# Substitutions in a minibinder against the CBSCBSPB4 PB1 domain

The target was the PB1 domain of CBS domain-containing protein CBSCBSPB4 from Arabidopsis thaliana.

Target sequence: PNTFAFKLQDKKGRMHRFMCETQSLTTLITAILQRMGDDIEPDNLPQIMYEDEDNDKVVLASDNDLGAAVEHAKSIGWKGLKLHLDYT

Starting minibinder: QLDPNYTRRQLRRLLKESRESFERSEGEIEFDIANAPSEKMRERLKAALAVQRRRQLDMIAALEERLRQ

All structures and binding effects were computed rather than measured, and may be mistaken.

## S25G and D32R

The binder bearing S25G and D32R, both in helix 1, was predicted to perform like the starting design, which remained the current lead. Ser25 had only grazed target Thr26, and glycine made no lasting contact. Arg32 kept the hydrogen bond and packing that Asp32 had offered, but the bond moved from target Thr30 to Thr27 and the packing covered both threonines.

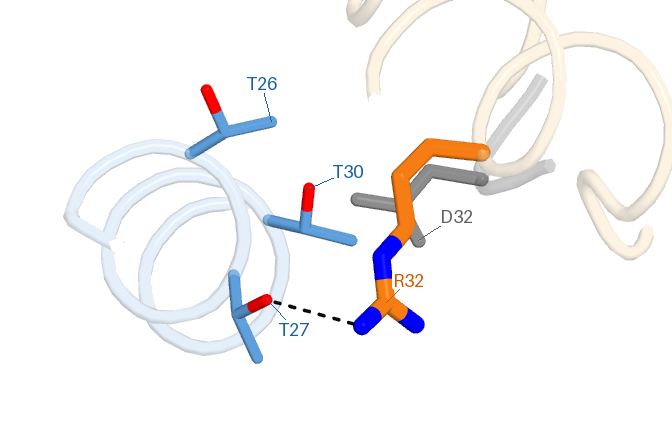
D32R beside target Thr26, Thr27 and Thr30, with the old side chain in gray, the new one in orange and target residues in blue. Throughout, dashed lines are the polar contacts of just the one model drawn; the text counts only contacts that most of the models share.

## R44K and R55N

This variant modeled R44K and R55N in helix 2, and the pair appeared to impair binding. Like Arg44, Lys44 hydrogen-bonded to the backbone of target Gly37 and Ile40, and it added a salt bridge to target Glu41. Arg55 had lain against target Leu45 and bonded to its backbone, whereas the shorter Asn55 lost touch. That loss may explain the decline, though neither substitution was tested alone.

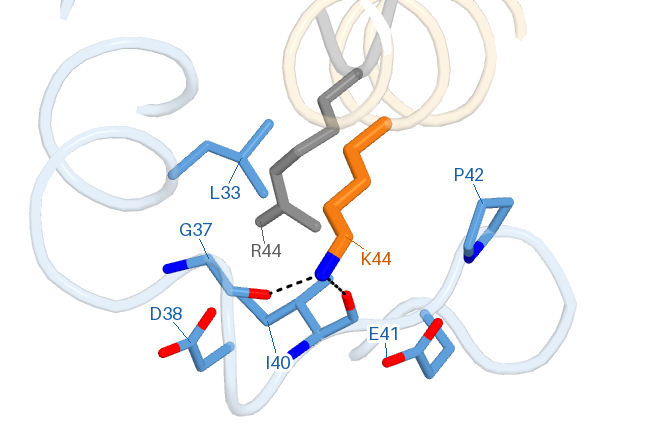
R44K with target Gly37, Ile40, Glu41 and Pro42.

## R44M

With R44M, predicted binding suffered greatly. Arg44 had rested on target Pro42 and bonded to the loop backbone at Gly37 and Ile40. Methionine cannot donate such side-chain hydrogen bonds, which probably contributed, but the variant could not be placed reliably on the target, so its contacts were unknown.

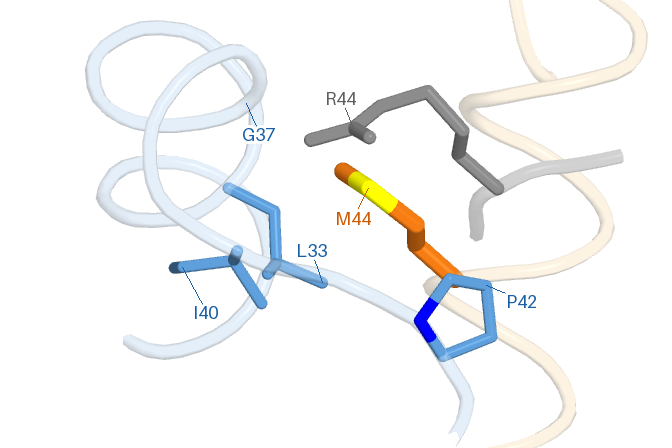
R44M with target Leu33, Gly37, Ile40 and Pro42.

## D32F

The binder bearing D32F was predicted to outperform the current lead, and took its place. Asp32 had engaged only target Thr30. Phe32 gave up that hydrogen bond but spread across Thr26, Thr27 and Thr30 on a target helix, while binder Ser25 gained a hydrogen bond to Thr26. Threonines carry methyl groups as well as hydroxyls, so this seemingly polar patch plausibly suited a broad nonpolar ring.

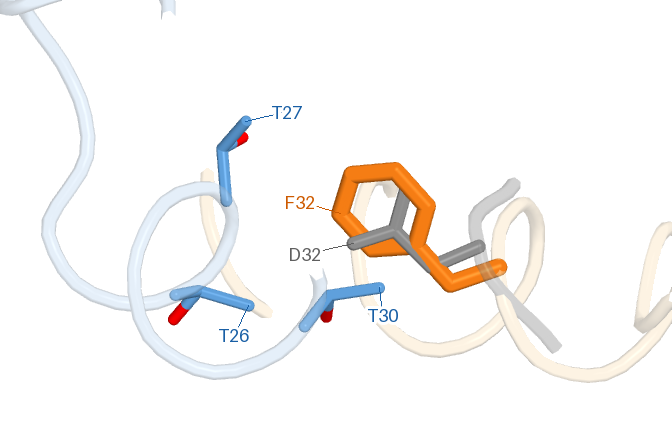
D32F with target Thr26, Thr27 and Thr30.

## L45Q

Modeled on the new lead, L45Q appeared to leave binding about the same and was not kept. The binder's Leu45, in helix 2, had packed against target Thr30, while glutamine only brushed Thr30, Leu33 and Gln34. Binder Leu49 regained a contact with target Ile29. Either this compensated, or the original leucine contact had been worth little.

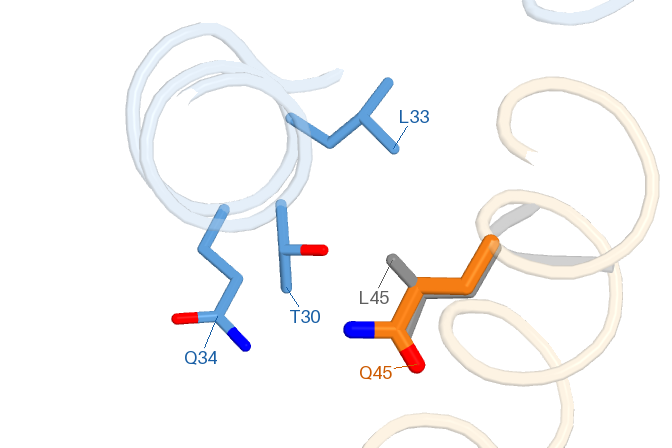
L45Q with target Thr30, Leu33 and Gln34.

## A48L

For A48L, computed binding fell sharply. Ala48 in helix 2 had sat against target Leu33 and Pro42, where a helix and a loop adjoined. The variant yielded no trustworthy bound arrangement. A likely reading was that alanine let the helix approach closely and the larger leucine did not fit.

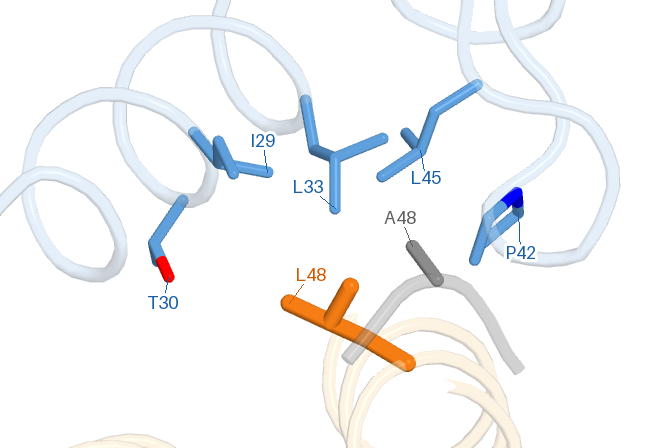
A48L with target Ile29, Thr30, Leu33, Pro42 and Leu45.

## E17Y and R55Q

The binder bearing E17Y and R55Q was predicted to underperform the current lead by a wide margin. In helix 1, Tyr17 replaced the hydrogen bond from Glu17 to target Asn64 with simple packing. Gln55 still bonded to the backbone of target Leu45, but lost the arginine's packing on that residue and its bond to the Pro46 backbone. Both positions thus gave up polar contacts, and their shares of the damage could not be separated.

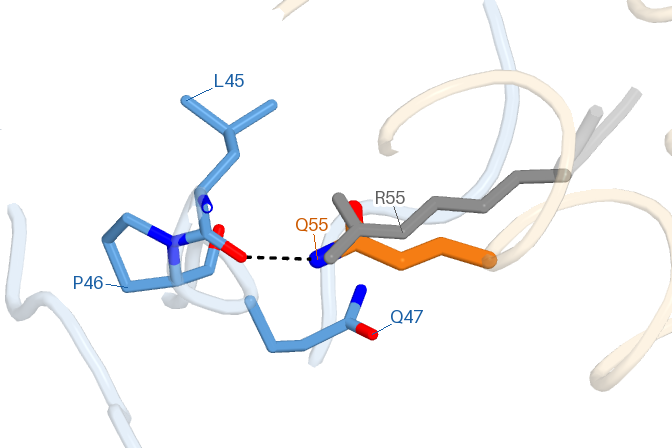
R55Q with target Leu45, Pro46 and Gln47.

## A47L

The substitution modeled here was A47L, which appeared to leave binding essentially unaffected. Ala47 in helix 2 had touched target Pro42, and leucine reached Asp43 as well, while binder Ser25 lost its bond to target Thr26. The position seemed to have room for leucine without a net benefit, and the current lead kept alanine.

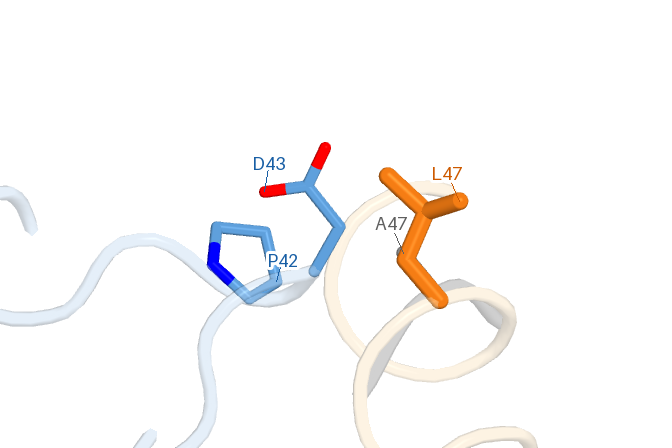
A47L with target Pro42 and Asp43.

## V51E

With V51E, predicted binding suffered. Val51 in helix 2 had packed against target Leu45, which glutamate scarcely reached. A charged group was probably a poor partner for that nonpolar side chain. The bond from binder Ser25 to target Thr26 also disappeared, and added packing on target Leu33 and Ile29 did not make up the difference.

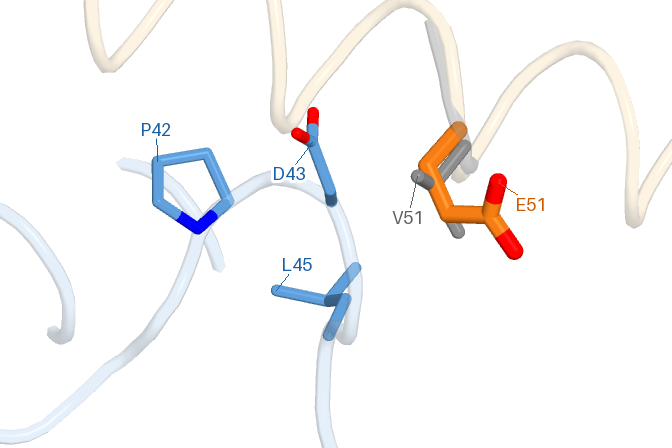
V51E with target Pro42, Asp43 and Leu45.

## S25Y

The binder bearing S25Y was predicted to fall far short of the current lead. Ser25 had hydrogen-bonded to target Thr26, whereas tyrosine made only glancing contact. Binder Ser21 also lost its bond to target Asp63, and Phe32 came off target Thr30. These wider changes suggested that the bulky ring disturbed the seating of helix 1.

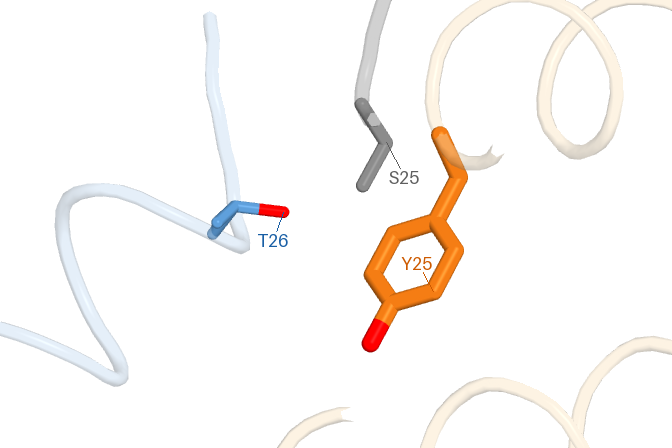
S25Y with target Thr26.

## F32M

When F32M was modeled, it appeared to impair binding. Methionine touched target Thr26, Thr27 and Thr30 just as phenylalanine had, so its partners alone did not explain the result, although binder Ser25 lost its bond to Thr26. A flat, rigid ring may have covered the threonines better than a flexible chain.

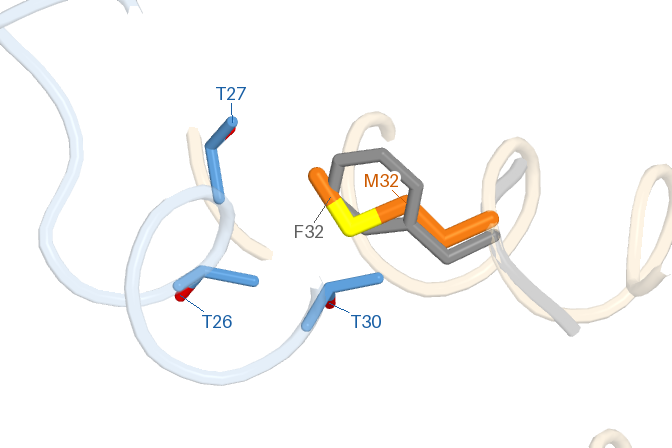
F32M with target Thr26, Thr27 and Thr30.

## F32T and R44V

As for F32T with R44V, computed binding declined. Of the target threonines under Phe32, Thr32 reached only Thr30. Val44 met target Leu33 and Ile40 but lacked the arginine's bonds to the loop backbone, and the salt bridges from binder Arg24 to target Asp63 and binder Lys40 to target Asp38 vanished. Either substitution could have been responsible. The complex could still be modeled, so Arg44 was not indispensable for docking.

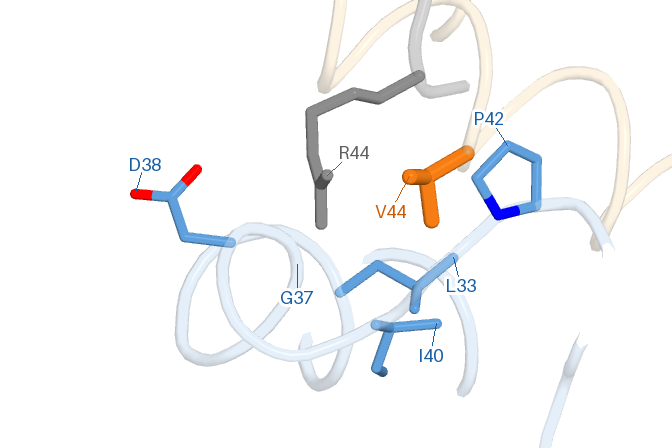
R44V with target Leu33, Gly37, Asp38, Ile40 and Pro42.

## S21D and E28D

The binder bearing S21D and E28D in helix 1 was predicted to underperform the current lead. Ser21 had hydrogen-bonded to target Asp63; Asp21 instead bonded to its backbone and packed against it and Ser62. Asp28 preserved the bond from Glu28 to target Ser24 and added contact with Thr26. Both new carboxylates lay near target Asp63, so their combined repulsion was a possible cause, as was the loss of binder Ser25's bond to Thr26.

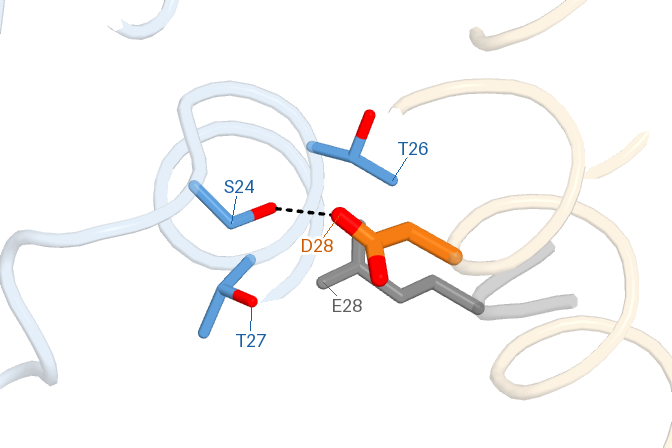
E28D with target Ser24, Thr26 and Thr27.

## R24M and R68K

This variant modeled R24M with R68K, and binding appeared to weaken. Arg24 in helix 1 had formed a salt bridge with target Asp63, while methionine found no stable partner. Position 68, at the end of helix 2, stayed clear of the target with either residue. The lost salt bridge was therefore the likelier cause, though it was not isolated.

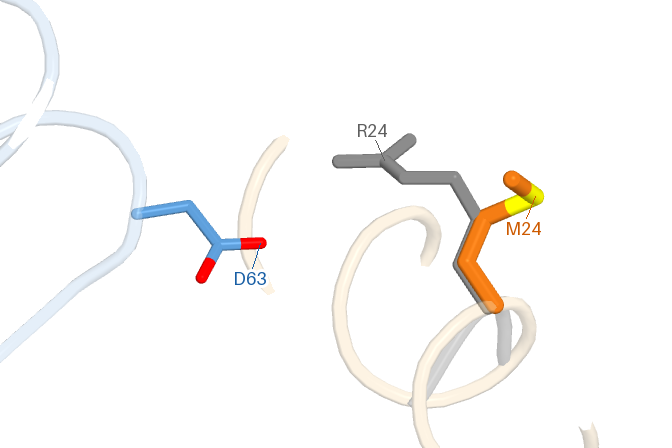
R24M with target Asp63.

## S21T

In the case of S21T, predicted binding suffered heavily. Threonine retained a hydroxyl, yet merely rested against target Asp63 where serine had made a hydrogen bond. Binder Arg55 also stopped packing on target Leu45. The added methyl branch may have turned the hydroxyl away, though the contacts hardly accounted for so large a drop.

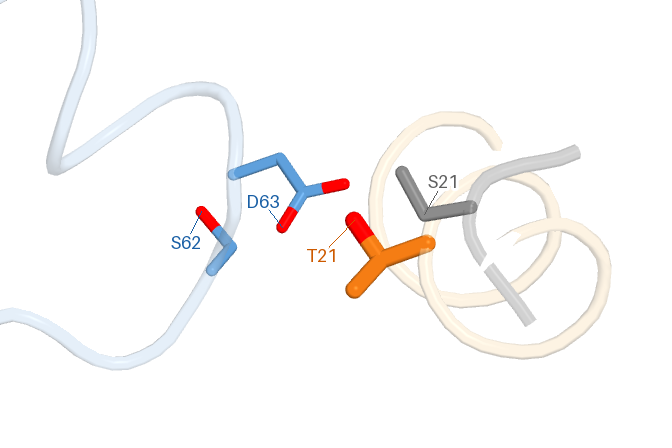
S21T with target Ser62 and Asp63.

## S21H and A47W

The binder bearing S21H and A47W was predicted to do far worse than the current lead. Ser21 had bonded to target Asp63 and Ala47 had touched target Pro42, but the variant's placement was too uncertain to assign new contacts. Each substitution put a ring in place of a small side chain, and either might have crowded the interface.

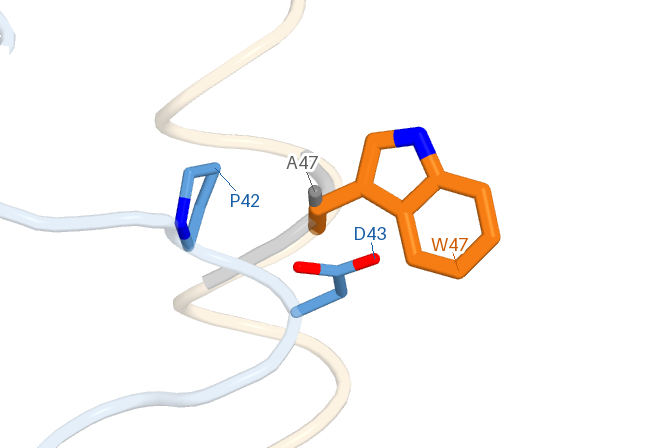
A47W with target Pro42 and Asp43.

## S21E and E28L

Modeled together, S21E and E28L appeared to enhance binding, and both joined D32F in the current lead. Glu21 exchanged the serine's bond to target Asp63 for one to its backbone, and packed against Ser62 and Asp63 despite the like charge. Leu28 gave up the bond to target Ser24 and only skimmed Ser24, Thr26 and Thr27.

Asp21 had made similar contacts in a variant that lost ground, so those contacts alone did not explain the gain. The longer reach of glutamate, the removal of negative charge at position 28, or both may have mattered.

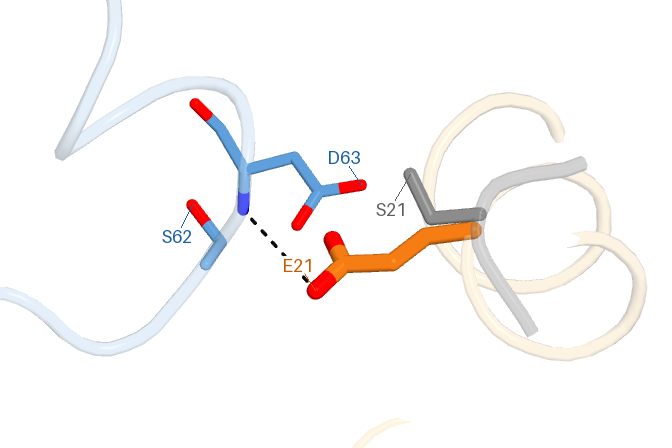
S21E with target Ser62 and Asp63.

## F32Q and A48W

With F32Q and A48W, computed binding dropped steeply from that of the new lead. Gln32 hydrogen-bonded to target Thr30 but abandoned Thr26 and Thr27. Trp48 touched much more of the target than alanine had, including Ile29, Ile32, Ile40 and Ile48, while binder Ser25 and Arg55 lost their bonds to target Thr26 and Leu45, respectively. The added nonpolar contact did not rescue the pair, and earlier single substitutions suggested that both changes could have hurt.

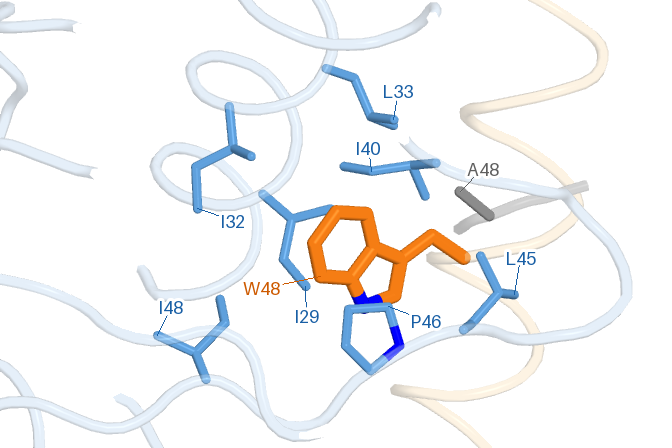
A48W with target Ile29, Ile32, Leu33, Ile40, Leu45, Pro46 and Ile48.

## E21K

The binder bearing E21K was predicted to underperform the current lead severely. Glu21 had packed against target Ser62 and Asp63 and bonded to the latter's backbone. Although lysine would seem to complement that aspartate, no dependable complex emerged. One possibility was that this site rewarded a hydrogen-bond acceptor, a role the lysine side chain could not fill.

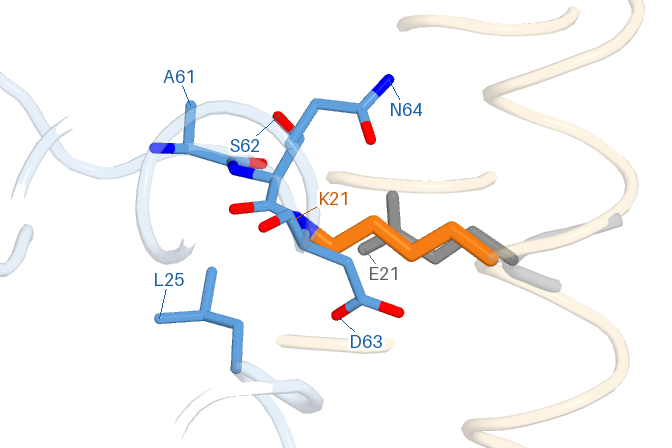
E21K laid onto the earlier design's pose, with target Leu25, Ala61, Ser62, Asp63 and Asn64.

## The resulting design

The best design overall carried S21E, E28L and D32F. It was predicted to bind far better than the starting design, and its interface was modeled with confidence.

Final sequence: QLDPNYTRRQLRRLLKESREEFERSEGLIEFFIANAPSEKMRERLKAALAVQRRRQLDMIAALEERLRQ

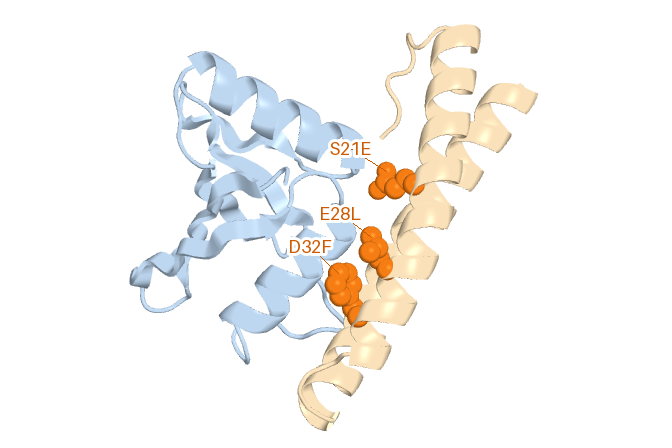
The whole final complex, with the target in pale blue, the binder in pale orange and the side chains that differ from the start as orange spheres.

## What the target wanted from a binder

On helix 1, the predictions favored phenylalanine at position 32, lying across target Thr26, Thr27 and Thr30, and a small hydrogen-bonding serine at 25. Near target Asp63 they favored Arg24 for its salt bridge, and Glu21 for its backbone bond when paired with an uncharged Leu28. Glu17 supplied a hydrogen bond to target Asn64, though its value was never tested alone.

On helix 2, they favored arginines at 44 and 55, long donors that reached the target's loop backbone at Gly37 and Ile40 and at Leu45 and Pro46, although the evidence for Arg55 came only from paired substitutions. Between them, position 48 was best left as a small alanine and 51 as a nonpolar valine. Binder positions 45 and 47 tolerated glutamine and leucine, respectively, without gain.

The predictions argued against bulk at 25 or 48, threonine or lysine at 21, methionine at 32 or 44, and a negative charge at 51. Neither extra contacts nor an apparently complementary charge reliably improved predicted binding.